A serine in a helix is the landmark of this site, where two neighbouring residues of the starting binder meet the target. Around it lie strands, loops and a second helix, offering both hydrocarbon and charged side chains. The target is a 2Fe-2S ferredoxin-type domain-containing protein from Marispirochaeta aestuarii, and the binder is a nanobody. Every complex here is a computed model, and every outcome a prediction rather than a measurement.

Target sequence: MARLTVQPENRSYPLSATVSLLNTLLRNSHPIQHKCGGKTQCGTCRIRILEGSRFLNPVGENELNRLGQENLAAGLRLACQTFAYGDVSIEIPKD

Starting nanobody, numbered sequentially rather than by an antibody scheme: EVQLVESGGGLVQPGGSLRLSCAASGGTISDSGMGWFRQAPGKEREFVAAIHIDFGVTAYADSVKGRFTISADNSKNTAYLQMNSLKPEDTAVYYCAKLRSLRRYDWGQGTLVTVSS

Predicted complex (target, then binder):
């Protein structure tokens, strides 16, 4: 079973390929910034992928427009736009 | 942690080309961002280029767009910076970097590029 691990807390949750990383975090009561309510738009739900990026869905046009190439190249994704079919480890930026 | 070793620096005339390599050991390069930075004498270290292999994304500083190309060979665990149309302003020590947790980078020791007549 795939798992989402959040650092530095080292908290791990079961992960489904049909549930976004944002919803996985919210369902497990893990704090994450999501000013837009987390259901229909996410400009503030930024995460950094530490391991397992090969298991993620491709970067989408919305993510590219909102994050830009530099943030994406540094491993940032929008949690609401990100799905994984394998183990992934992330950190949540503190802004 | 990852050890990074840069190579390929040297002296080149304006308009020339160099290819820098950054060999990584102790970890993979595909699952986080890899980048090149440079530091000229008396200046702060500045961003040059970055690649995220798994995301298929590259990024460049405006000053090098169209002249420099970042790439990587995952099977060799190595990142590259192809530098074309070099200018004296490109003279710097070039550093390879890999993002690690807690917003910190693993850095190489640097390789000197001098562009001069």
């Amino acid at each position: 079973m795939a798992r989402l691990t959040v650092q530095p807390e080292n908290r791990s949750y079961p992960l489904s390929a049909t549930v976004s990383l944002l919803n996985t975090l919210l369902r497990n009561s893990h704090p994450i910034q999501h000013k837009c309510g987390g259901k229909t738009q996410c400009g503030t739900c930024r995460i950094r992928i530490l391991e397992g990026s090969r298991f993620l869905n491709p970067v989408g046009e919305n993510e590219l427009n909102r994050l830009g190439q530099e943030n994406l190249a540094a491993g940032l994704r929008l949690a609401c736009q990100t799905f994984a079919y394998g183990d992934v480890s992330i950190e949540i930026p503190k802004d | 942690e990852v050890q990074l070793v840069e190579s390929g620096g040297g002296l080149v005339q304006p308009g020339g080309s160099l290819r820098l390599s950054c060999a990584a050991s102790g970890g993979t390069i595909s699952d986080s961002g890899m980048g090149w930075f440079r530091q000229a004498p008396g200046k702060e270290r500045e961003f040059v280029a970055a690649i995220h292999i798994d995301f298929g994304v590259t990024a460049y500083a405006d000053s090098v767009k169209g002249r420099f190309t970042i790439s990587a060979d995952n099977s060799k665990n190595t990142a590259y910076l192809q530098m074309n149309s070099l200018k004296p302003e490109d003279t710097a020590v070039y550093y390879c970097a890999k993002l690690r947790s807690l917003r910190r980078y693993d850095w190489g020791q640097g390789t000197l590029v001098t562009v001069s007549s």

At the outset, CDR2 supplies most of the interface. Binder D54 hydrogen-bonds to that serine, target S53, and to the backbone of R54, while binder F55 nestles among target I49, S53, L56, V59, G75 and R77. Binder H52, V57, A59 and framework F47 lie along the target's Q69 to A73 stretch, and the backbone of L102 in CDR3 bonds to target E91. Each candidate is built on the best design so far, and substitutions always refer to the binder.

The first candidate carries S32P, L99Y and R103Q, and is predicted to bind the target more readily. In CDR1, S32 had no steady contact, whereas proline rests on target R48 and L50 and makes a backbone hydrogen bond with G75, perhaps helped by its rigidity. In CDR3, L99 only grazed target R48 and A74, while tyrosine lies against R48 and E91 and hydrogen-bonds to E91. Position 103 goes from brushing target D95 to no lasting contact. Elsewhere, binder D31 settles onto target L50 and S53, and H52 bonds to S53 as D54 loses both its hydrogen bonds. The credit cannot be divided from this result, and all three substitutions carry forward.

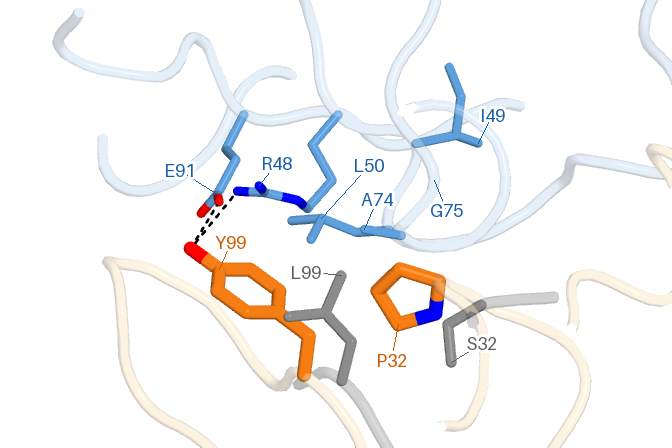
L99Y and S32P near target R48, L50, G75 and E91, with old side chains gray, new ones orange and target residues blue. The close-ups each come from a single predicted structure, whose polar contacts are dashed; the text follows the consensus of the predictions, so the two can differ.

Assuming the binder acquires P32S, D54N and Y99F, the modelled complex is far less stable. Serine gives up proline's packing and its bond to target G75, only skimming L50 and S53. Phenylalanine, lacking the hydroxyl, leaves target R48 and E91 for A74. In CDR2, N54 keeps the aspartate's packing and bonds to target S53, but H52 loses its bond there and D31 its packing. The losses at 32 and 99 are plausible causes, and the candidate is dropped.

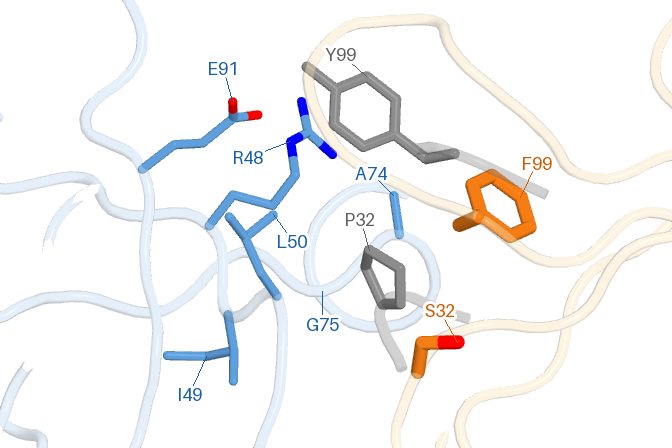
Y99F and P32S beside target R48, L50, A74, G75 and E91.

For predicted binding, the combination of A50F, I51D and Y99F is very harmful. No reliable pose emerges, so there are no new contacts to read. Binder A50 and I51 in CDR2 scarcely reached target A73; added bulk or charge there might disturb the nanobody itself, while F99 cannot make tyrosine's bond to target E91.

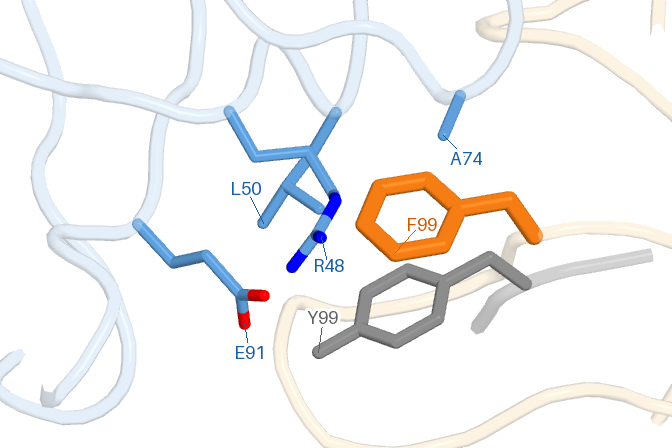
Y99F laid onto the earlier design's pose, with target R48, L50, A74 and E91.

With P32L, A50V and D54V, the binder is expected to bind far less readily. The model cannot place it with confidence. Leucine removes the proline ring that sat on target R48 and L50, one valine replaces an aspartate beside target S53 and R54, and the other enlarges binder position 50. Any of these could be responsible.

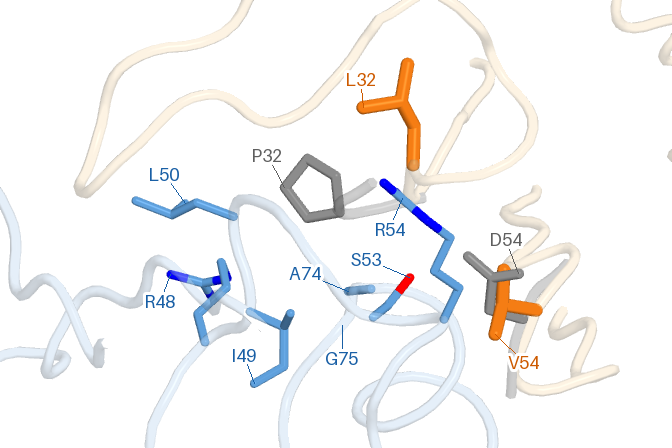
P32L and D54V near target R48, L50, S53, R54 and G75.

Should the binder acquire A50L, F55E and T58I, the computed complex becomes much less stable. Its arrangement is uncertain. A50 and T58 in CDR2 made only glancing contact, with target A73 and Q69 respectively. F55 was surrounded by target residues including I49, L56 and V59, so putting a charge there is the leading suspect.

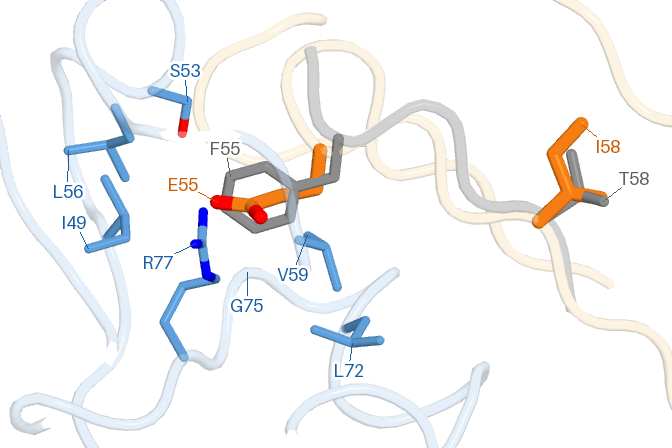
F55E and T58I laid onto the earlier design's pose, with target I49, L56, V59, L72 and R77.

Y99L on its own is harmful to predicted binding. Leucine touches target A74 but has neither tyrosine's packing on R48 and E91 nor its hydrogen bond. Binder H52 also loses its bond to target S53, which D54 picks up, and binder S101 and L102 come away from target L50 and P8. This single reversal suggests that tyrosine contributed to the first candidate's gain, and Y99 stays.

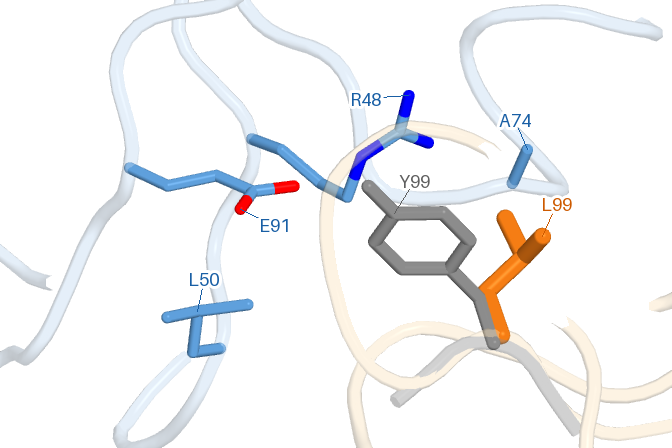
Y99L with target R48, L50, A74 and E91.

Carrying D31N, I51L and S101D, the binder is predicted to engage the target far less readily. No dependable complex results. D31 in CDR1 lay against target L50, E51 and S53, bonding to S53 and to the backbone of G52 and S53. A carboxylate suits backbone NH groups, and neutral asparagine may hold them less well. However, S101D also puts a charge beside target L50 and I51L reshapes a barely contacting residue, so the cause stays open.

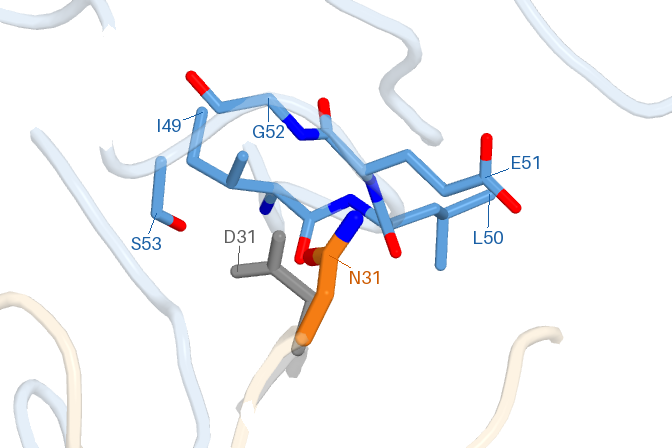
D31N laid onto the earlier design's pose, with target L50, E51, G52 and S53.

If the binder takes on G33D, D54W and S101G, the predicted complex is far less stable. The model finds no convincing placement. G33 in CDR1 just reached target A73 and may have no room for a side chain. Tryptophan adds considerable bulk beside target S53 and R54, and glycine removes the serine side chain near L50.

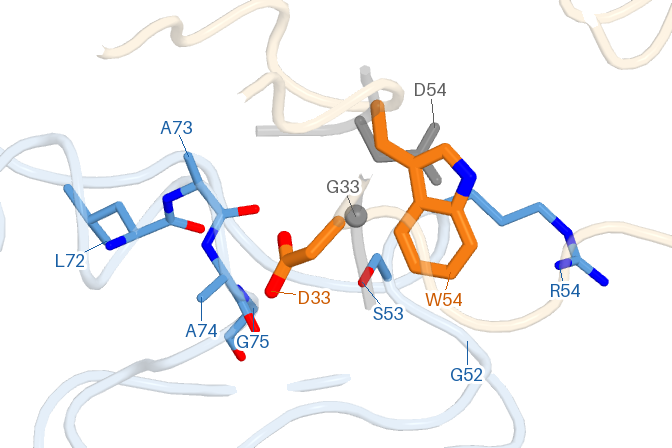
G33D and D54W laid onto the earlier design's pose, with target S53, R54, A73 and A74.

For modelled binding, L102G is beneficial. This CDR3 position loses its packing on target P8 but keeps its backbone hydrogen bond to E91, which needs no side chain. Binder D54 also regains its bond to the backbone of target R54. Glycine may let the loop settle more comfortably, although the contacts do not fully explain the gain. G102 joins the best design so far.

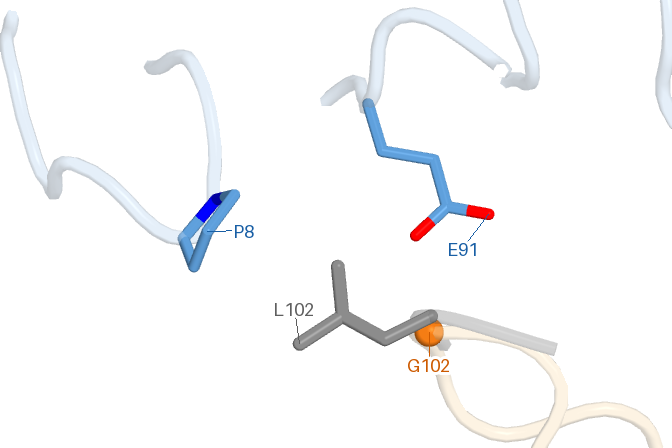
L102G with target P8 and E91.

With Y99L made on this background, the binder is expected to bind much less readily. Tyrosine here lay against target R48, L50 and E91 and bonded to E91; with leucine, no trustworthy pose remains. The penalty is larger than before, perhaps because a loop containing G102 depends more on its tyrosine anchor.

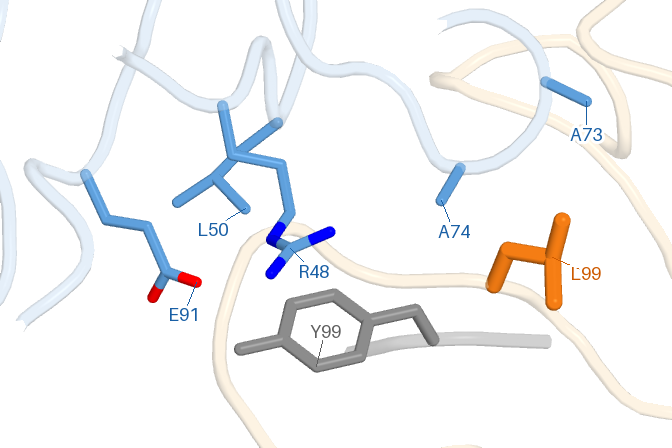
Y99L laid onto the earlier design's pose, with target R48, L50, A74 and E91.

Assuming the binder acquires D54G, V57P and Y99H, the modelled complex is much less stable. Its geometry is unresolved. Glycine removes the side chain beside target S53 and R54, and proline may distort CDR2 where valine rested on target L72 and A73. Histidine is aromatic and polar, but may be too short to bond to target E91 as tyrosine does.

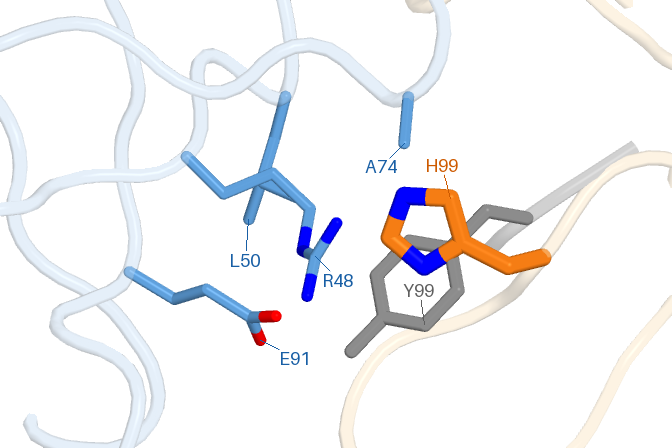
Y99H laid onto the earlier design's pose, with target R48, L50, A74 and E91.

H52Y is strongly detrimental to predicted binding. Histidine in CDR2 bonded to target S53 and sat against A73, whereas tyrosine merely brushes L72 and A73. The pose shifts, taking binder D31 off target L50 and S53 and binder P32 off R48. The larger ring probably cannot fit while keeping the hydrogen bond, and its effect spreads to CDR1.

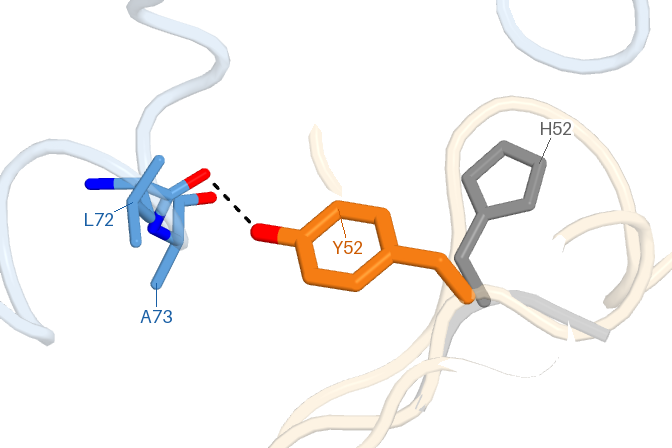
H52Y with target L72 and A73, the old binder laid onto the new pose.

Given H52V, T58N and Y99E, the binder is predicted to bind far less readily. The model settles on no clear pose. Valine cannot replace histidine's bond to target S53, and glutamate would bring a negative charge close to target E91. T58 hardly touched target Q69, though its share of the loss is unknown.

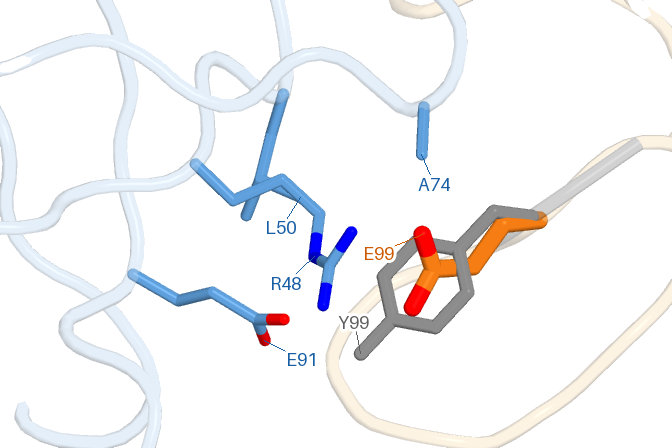
Y99E laid onto the earlier design's pose, with target R48, L50, A74 and E91.

If the binder acquires Q103R, the computed complex is about as stable as before. Glutamine made no lasting contact, and arginine only grazes target K94. This CDR3 position appears peripheral, which suggests that R103Q added little to the first candidate. Q103 is retained.

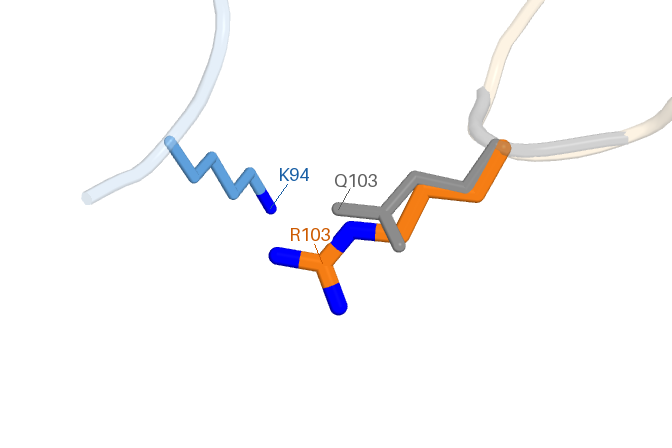
Q103R with target K94.

For predicted binding, F55E alone is very harmful. No credible pose survives the loss of the ring that lay among target I49, S53, L56, V59, G75 and R77. Glutamate probably pays heavily for shedding water in this largely nonpolar pocket, and the nearby arginine does not appear to compensate. This substitution could by itself account for the earlier result with A50L and T58I.

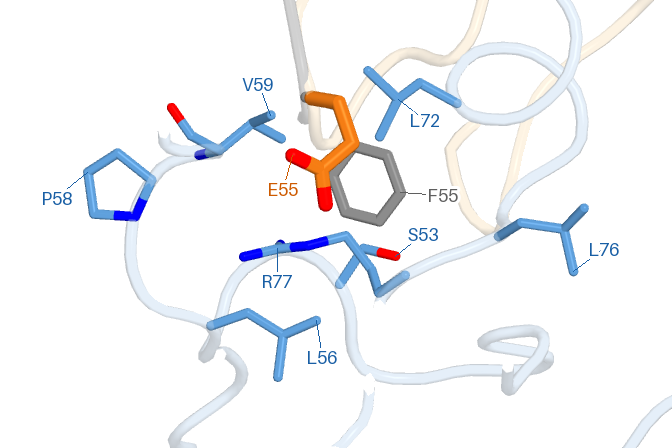
F55E laid onto the earlier design's pose, with target S53, L56, V59, L72 and R77.

With H52N, Y99A and G102L, the binder is expected to bind far less readily. Its placement is uncertain. Asparagine is polar but may not reproduce histidine's fit between target S53 and A73. Alanine removes the ring and hydroxyl that engaged target R48, L50 and E91, and leucine undoes the earlier gain at 102. Their separate effects cannot be resolved.

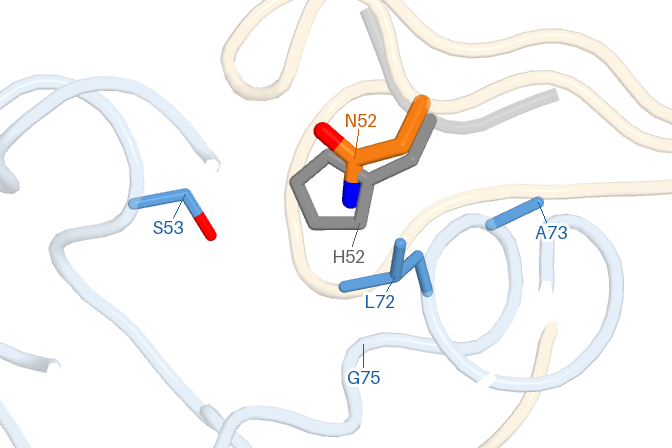
H52N with target S53, L72, A73 and G75.

The best design overall carries S32P, L99Y, L102G and R103Q. It is predicted to bind far better than the starting nanobody, with a confidently modelled interface.

Final sequence: EVQLVESGGGLVQPGGSLRLSCAASGGTISDPGMGWFRQAPGKEREFVAAIHIDFGVTAYADSVKGRFTISADNSKNTAYLQMNSLKPEDTAVYYCAKYRSGQRYDWGQGTLVTVSS

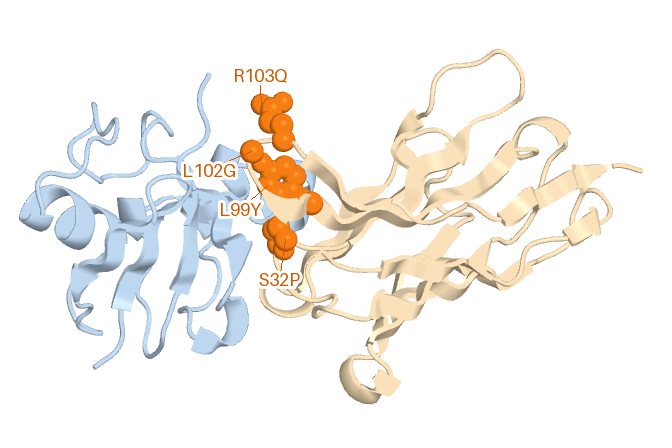
The whole final complex, with the target pale blue, the binder pale orange and side chains that differ from the start as orange spheres.

The predictions favor three anchors, each supported by a single substitution. Binder position 55 suits a nonpolar ring, phenylalanine, in the pocket around target I49, L56 and V59. Position 52 suits histidine, compact enough to sit on target A73 while bonding to S53. Position 99 suits tyrosine, which covers target R48 and L50 and hydrogen-bonds to E91. At 102, glycine is preferred to leucine, with the backbone supplying the bond to target E91.

The models also favor keeping D31 and D54 as polar partners around target S53, P32 against target R48 and L50, and S101 beside L50, though these were changed only in combinations. Binder V57 and A59 complete the contact along target Q69 to A73, and position 103 accepts glutamine or arginine. The clearest things to avoid are a negative charge at 55, a larger ring at 52, and a side chain at 99 that lacks tyrosine's reach and hydrogen bond.